The starting design is a 65-residue helical minibinder set against the TGS domain of threonine--tRNA ligase from Acidobacterium capsulatum. It meets the target with its first and fourth helices and the loop leading into the fourth.

Target sequence: KQIQVTLPDGTVKTFPAGTTPFQVAESISPRLAQAAVVARIQTTQPAAATVTAGSEADSKTASEAAMYSAADPGAPRLVDLSTPLEEDVQLALLT

Starting binder sequence: SSYEAARARLIDEISPAMAETVRSQLGVSKKEYYRQIRERGKKAVLYDYARRLGLGRLVRWLENN

Computed backbone of the complex, before any changes:
Amino acid sequence: KQIQVTLPDGTVKTFPAGTTPFQVAESISPRLAQAAVVARIQTTQPAAATVTAGSEADSKTASEAAMYSAADPGAPRLVDLSTPLEEDVQLALLT
Amino acid sequence: SSYEAARARLIDEISPAMAETVRSQLGVSKKEYYRQIRERGKKAVLYDYARRLGLGRLVRWLENN
Repeated sequence: KQIQVTLPDGTVKTFPAGTTPFQVAESISPRLAQAAVVARIQTTQPAAATVTAGSEADSKTASEAAMYSAADPGAPRLVDLSTPLEEDVQLALLT
Repeated sequence: SSYEAARARLIDEISPAMAETVRSQLGVSKKEYYRQIRERGKKAVLYDYARRLGLGRLVRWLENN
């Protein structure tokens, strides 16, 4: 299985599932892999969810549900550089 | 100095994502998280939570900075 990792500049790179943020950093440069302190990830939101936000009532309802949900896939979170990535993410390597 | 500014910038950059991480994984409300920061300082709170969450590189960085 392959995953798509989106970097802060918008670049999308493909990796095998289980690739770590450290390995992503190494693919960019060894200097980045040495300098990175922690990874910030955010699950990539599908465009279809954004399109359904065209209704203001539906958009408001979705926002309230997301605020209550423990599983908010759009919220950025910190993971260690050794954490295997198993799904498409937006990834920032913080230095 | 530029070193102090870069250190403060990194700490300021990670704190909001830490707030969300501790909420989702440890059940600590964002209100309580920011209350702790107000009382103990950003670095001390980040260090404690980085250790609890197993963020090894961040723990080491905080120990050295």

Along binder helix 1, Leu10, Ile14, Ala17 and Met18 cover a largely nonpolar surface that includes target Val37, Val38, Leu78 and Leu94, while binder Glu13 forms a salt bridge with target Arg40. Binder Leu55, in the loop, and Trp61, on helix 4, add further packing, and binder Thr21, Arg57 and Leu58 hydrogen-bond to the target's backbone. All structures and outcomes described here are computational predictions, and none has been measured.

The first mutant combines Glu13Tyr, Met18Phe and Leu55Trp, and comes out far behind its parent, the starting design, in the prediction. In the parent, binder Met18 rests on target Leu78, and binder Leu55 fits against target Val38, Leu78, Val79 and Asp80. The mutant cannot be placed reliably. Three aromatic rings may crowd this surface, but their separate effects are unknown.

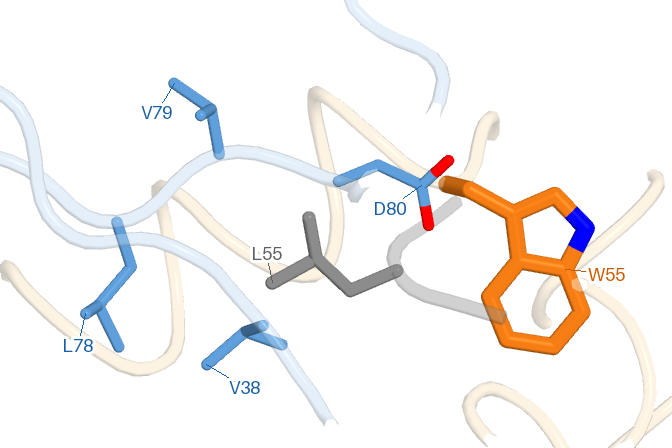
Binder Leu55Trp beside target Val38, Leu78, Val79 and Asp80, with the old side chain gray, the new one orange and target residues blue. In every panel, a dashed line is a polar contact in that particular model; the text counts only contacts that most of the models share.

Leu58Tyr, made alone, brings a large predicted loss. Binder Leu58 both packs against target Val37 and shares a backbone hydrogen bond with it, whereas tyrosine yields no dependable binding mode. Since any such bond needs the two main chains close together, the larger ring may be holding them apart.

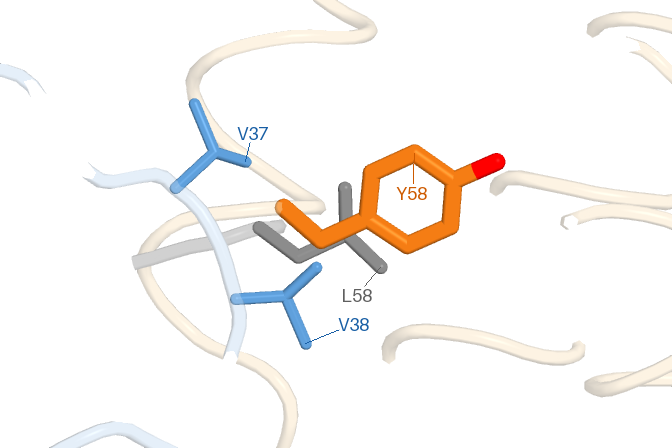
Binder Leu58Tyr with target Val37 and Val38.

With Trp61Phe, predicted affinity decreases sharply. The binder's tryptophan lies against target Val37, and the phenylalanine mutant finds no convincing position on the target. An aromatic ring as such is apparently not enough, so the shape or reach of the side chain may matter.

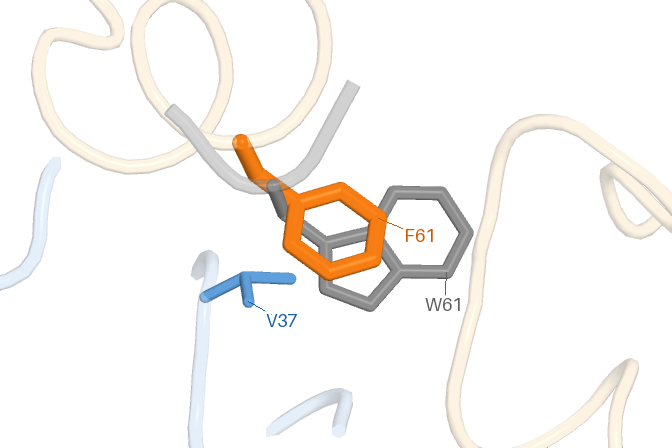
Binder Trp61Phe next to target Val37.

The mutant carrying Glu13Ser, Arg57Ile and Leu58Met underperforms badly in silico. Binder Arg57 hydrogen-bonds to the backbone of target Ala33 and Ala36 and lies along target Val37 and Leu81. Isoleucine is shorter and has no side-chain donors, which could explain why no trustworthy complex emerges, although the other two replacements may share the blame.

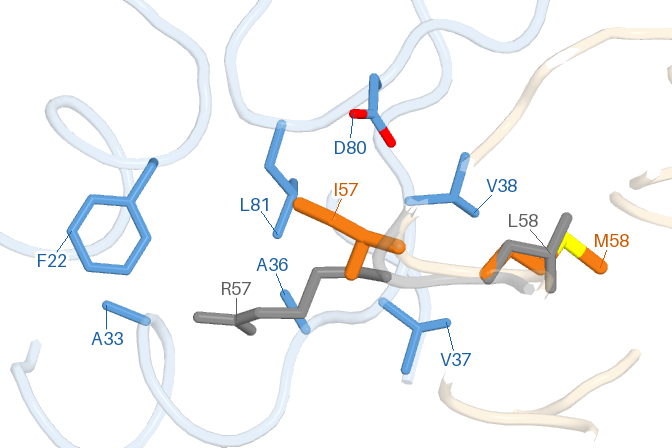
Binder Arg57Ile and Leu58Met among target residues including Ala33, Ala36, Val37 and Leu81.

Glu13Trp on its own is expected to hurt considerably. The salt bridge to target Arg40 gives way to indole packing against target Arg40, Leu78 and Leu94, and the binder shifts. Its Leu10 leaves target Leu94 and its Ala17 leaves target Arg40 and Leu78, while its N-terminal end meets target Asp9, Arg31 and Leu32. The bulky ring seems to make its contacts at the expense of its neighbours.

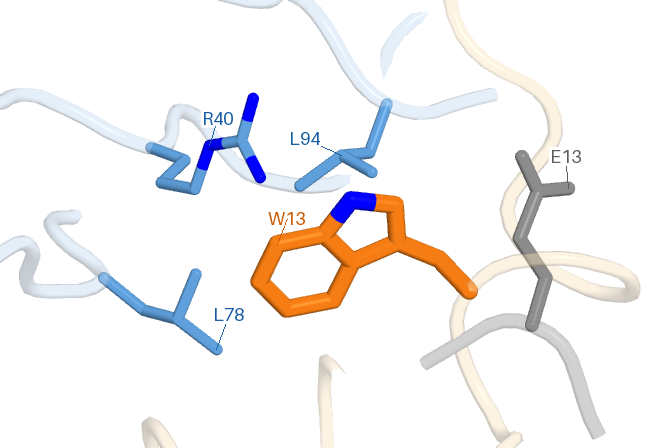
Binder Glu13Trp with target Arg40, Leu78 and Leu94, the parent superimposed on the mutant's pose.

Glu13Leu, Lys31Asp, Gly56Lys and Glu63Arg together give a predicted loss. Binder Leu13 touches target Leu78 but cannot form the salt bridge. Binder Lys56 keeps the backbone hydrogen bond that glycine makes to target Asp80 and also packs against that residue, while binder positions 31 and 63 make no lasting contact. The binder shifts much as before, and its Ala17 and Met18 lose target Leu78, a plausible source of the decline.

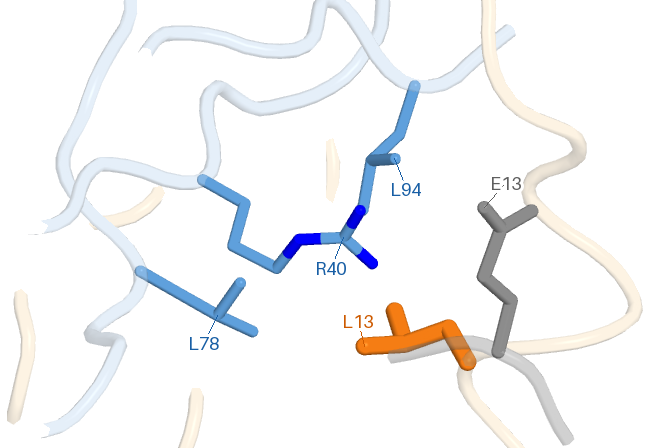
Binder Glu13Leu with target Arg40, Leu78 and Leu94.

A mutant with Lys31Glu, Leu46Ile and Gly56Ala comes out ahead in the prediction. Of these binder positions, only 56 steadily touches the target, and it retains its backbone bond to target Asp80. The adjacent binder Arg57 gains a hydrogen bond to the backbone of target Gln34. Alanine favors a helix more than glycine does and may steady the start of helix 4, though its contribution is not isolated. All three replacements pass into the new parent.

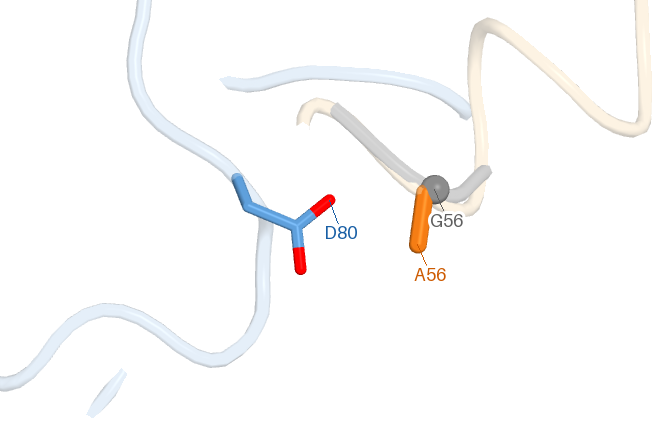
Binder Gly56Ala beside target Asp80.

Adding Ile14Asn, Gly54Tyr, Leu55Trp and Arg57Lys lowers predicted affinity steeply. The mutant has no reliable placement, so only the parent's contacts offer clues. Asparagine puts a polar amide where binder Ile14 covers target Val38, and lysine has fewer donors than arginine to offer the backbone of target Ala33, Gln34 and Ala36. The loop also takes on two large rings near target Asp80. Any of these could contribute.

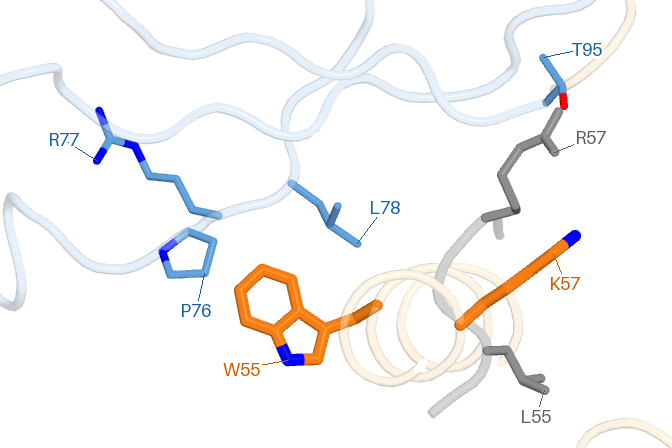
Binder Arg57Lys and Leu55Trp with target Pro76, Arg77, Leu78 and Thr95, the parent superimposed on the mutant's pose.

Arg23Glu, Arg38Asp and Lys42Ile leave predicted affinity essentially unchanged and are not kept. None of these binder positions holds a steady target contact before or after, and packing only rearranges a little around target Pro76 and Arg77. A substantial change of charge thus appears tolerable at these sites.

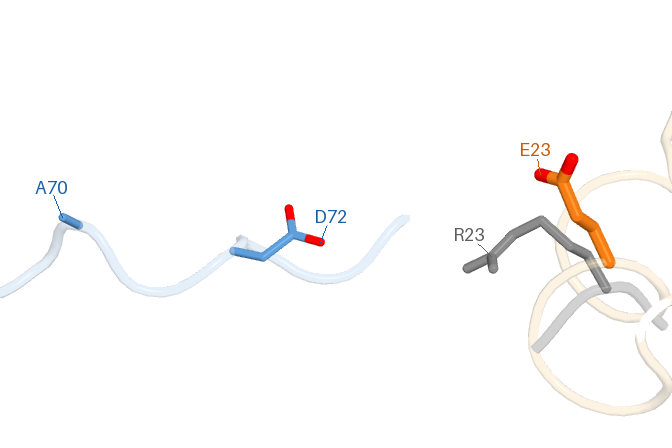
Binder Arg23Glu with target Ala70 and Asp72.

The single replacement Ala17Leu is expected to help, and this mutant becomes the parent. Binder Ala17 touches target Arg40, Arg77 and Leu78; leucine keeps the first and last of these and reaches target Pro76. Binder Thr21 picks up target Arg77, while binder Glu13 loses its salt bridge. The longer nonpolar side chain probably covers this patch more fully, and the ion pair seems dispensable in this setting.

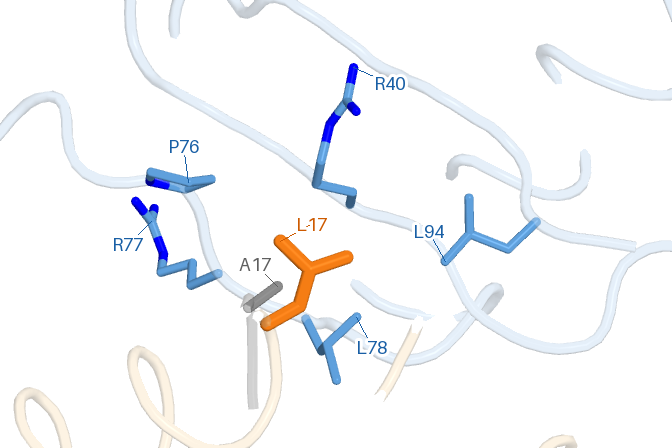
Binder Ala17Leu among target Arg40, Pro76, Arg77, Leu78 and Leu94.

The combination of Glu13Val, Gly54Arg, Ala56His and Trp61Met runs level with the parent in silico and is set aside. Binder Val13 only grazes target Leu94, as binder Arg54 does target Asp80. Binder His56 keeps the backbone bond to that aspartate and leans against it, while binder Met61 still covers target Val37. Gains and losses elsewhere may offset one another. Tryptophan is therefore not obligatory at position 61 in this background, perhaps because flexible methionine can adapt to the valine.

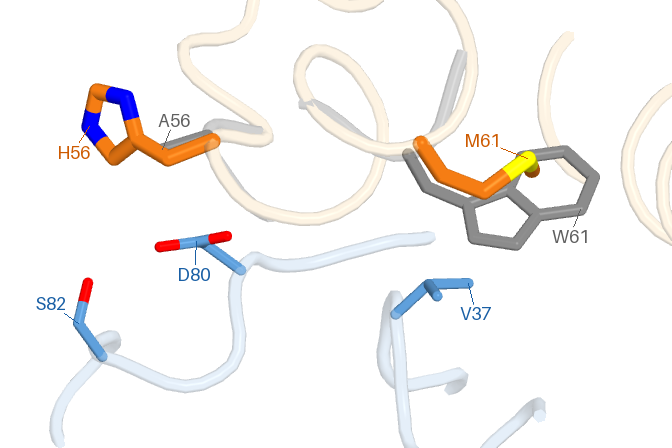
Binder Ala56His and Trp61Met with target Val37, Asp80 and Ser82.

Glu13Lys, Leu17Ala, Glu31Ala and Ala56Ser produce a large predicted loss. Binder Ser56 preserves the backbone bond to target Asp80, but positions 13 and 17 disengage as the binder moves. Its Ile14 leaves target Val38, its Thr21 loses the hydrogen bond to target Leu78, and its N-terminal end settles near target Asp9, Arg31 and Leu32. Displacement of helix 1 is a likely cause, but it cannot be traced to one replacement.

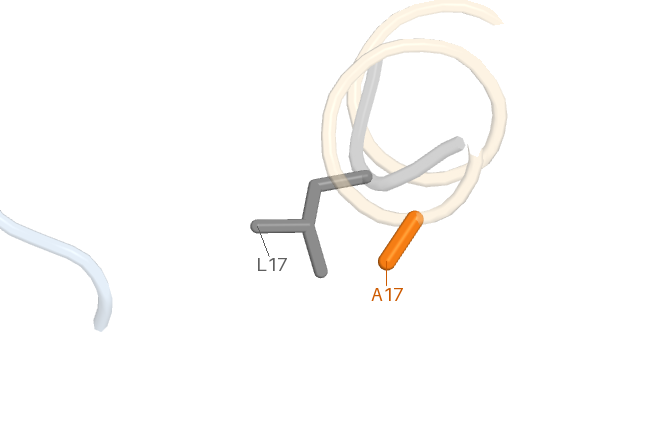
Binder Leu17Ala, the parent superimposed on the mutant's pose, with no target residue near enough to draw.

When Glu13Lys and Leu17Ala are joined instead by Gln25Arg, the mutant falls far behind in the prediction. No credible complex is obtained. Binder Gln25 brushes target Arg77 in the parent, so arginine there could bring like charges together just as the leucine packing at position 17 is removed. That reading remains tentative.

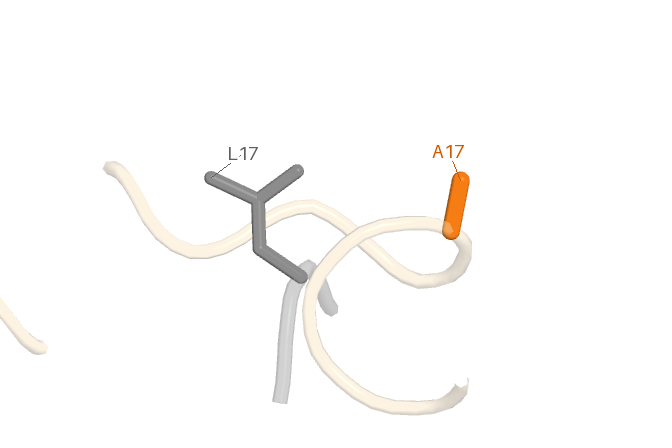
Binder Leu17Ala, with the parent overlaid on the mutant's pose and no target residue within drawing range.

With Glu13Lys and Leu17Ala accompanied by Pro16Glu and Tyr33Phe, predicted affinity increases, and all four replacements are carried forward. The contacts do not explain the gain: binder Lys13 just reaches target Thr95, binder Ala17 retains only target Leu78, and binder positions 16 and 33 make no steady contact. Comparison with the preceding two mutants points toward Pro16Glu or Tyr33Phe, although those mutants had other replacements of their own. Proline lacks the amide hydrogen that a helix uses for bonding, so removing it may make helix 1 more regular.

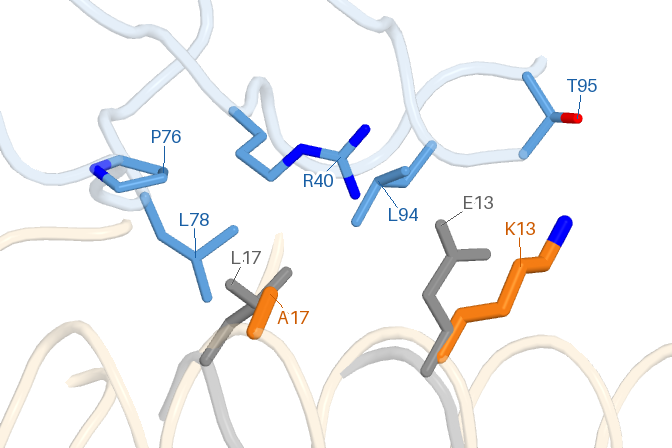
Binder Leu17Ala and Glu13Lys with target Arg40, Pro76, Leu78, Leu94 and Thr95.

Leu55Asn makes no appreciable difference to the prediction, and the parent keeps its leucine. Binder Asn55 still touches target Val38 and Val79, giving up target Leu78 while adding a hydrogen bond to the backbone of target Asp80. Binder Arg23 also gains bonds to the backbone of target Ala66 and Ser69. Polar contacts seem to compensate for the lost packing.

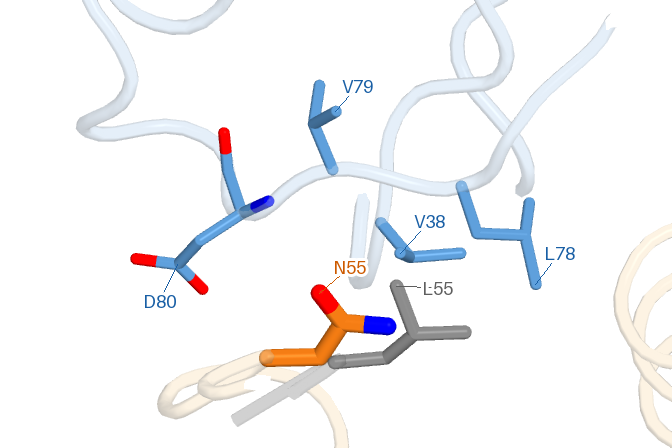
Binder Leu55Asn with target Val38, Leu78, Val79 and Asp80.

The best design overall carries Glu13Lys, Pro16Glu, Lys31Glu, Tyr33Phe, Leu46Ile and Gly56Ala, with position 17 back at alanine. It far outperforms the starting design in silico, and its interface is predicted with confidence.

Final binder sequence: SSYEAARARLIDKISEAMAETVRSQLGVSKEEFYRQIRERGKKAVIYDYARRLGLARLVRWLENN

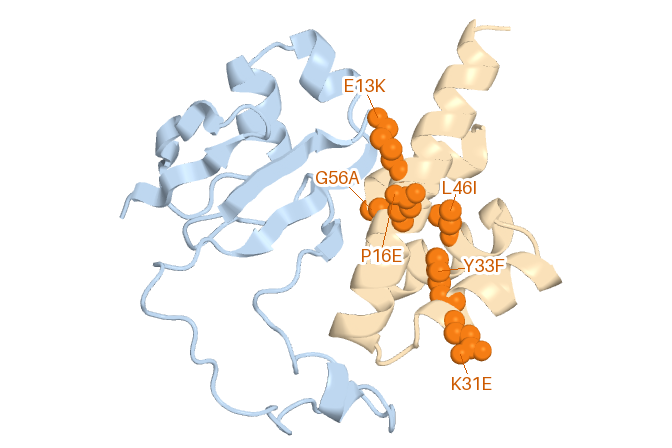
The final complex, with the target pale blue, the binder pale orange and side chains that differ from the start as orange spheres.

The predictions favor a binder that covers the target's nonpolar surface and hydrogen-bonds to the exposed backbone around it. On helix 1, this means binder Leu10 against target Val37 and Leu94, binder Ile14 against target Val38, and binder Ala17 and Met18 against target Leu78, whose backbone bonds to binder Thr21. Leucine is also favored at position 17 in the background where it is introduced. On helix 4, the preferred set is alanine at 56, bonding through its backbone to target Asp80; arginine at 57, reaching the backbone of target Ala33, Gln34 and Ala36; and leucine at 58 with tryptophan, or possibly methionine, at 61, both meeting target Val37. Loop position 55 accepts a medium-sized leucine or asparagine, and the salt bridge to target Arg40 is optional.

The predictions disfavor tryptophan at binder position 13, tyrosine at 58 and phenylalanine at 61, each tested alone. Tryptophan at 55 and removal of binder Arg57 are suspect, but appear only in combinations. Helix-forming residues at binder positions 16 and 56 accompany predicted gains, which suggests that the helices presenting the contacts deserve as much attention as the contacts themselves.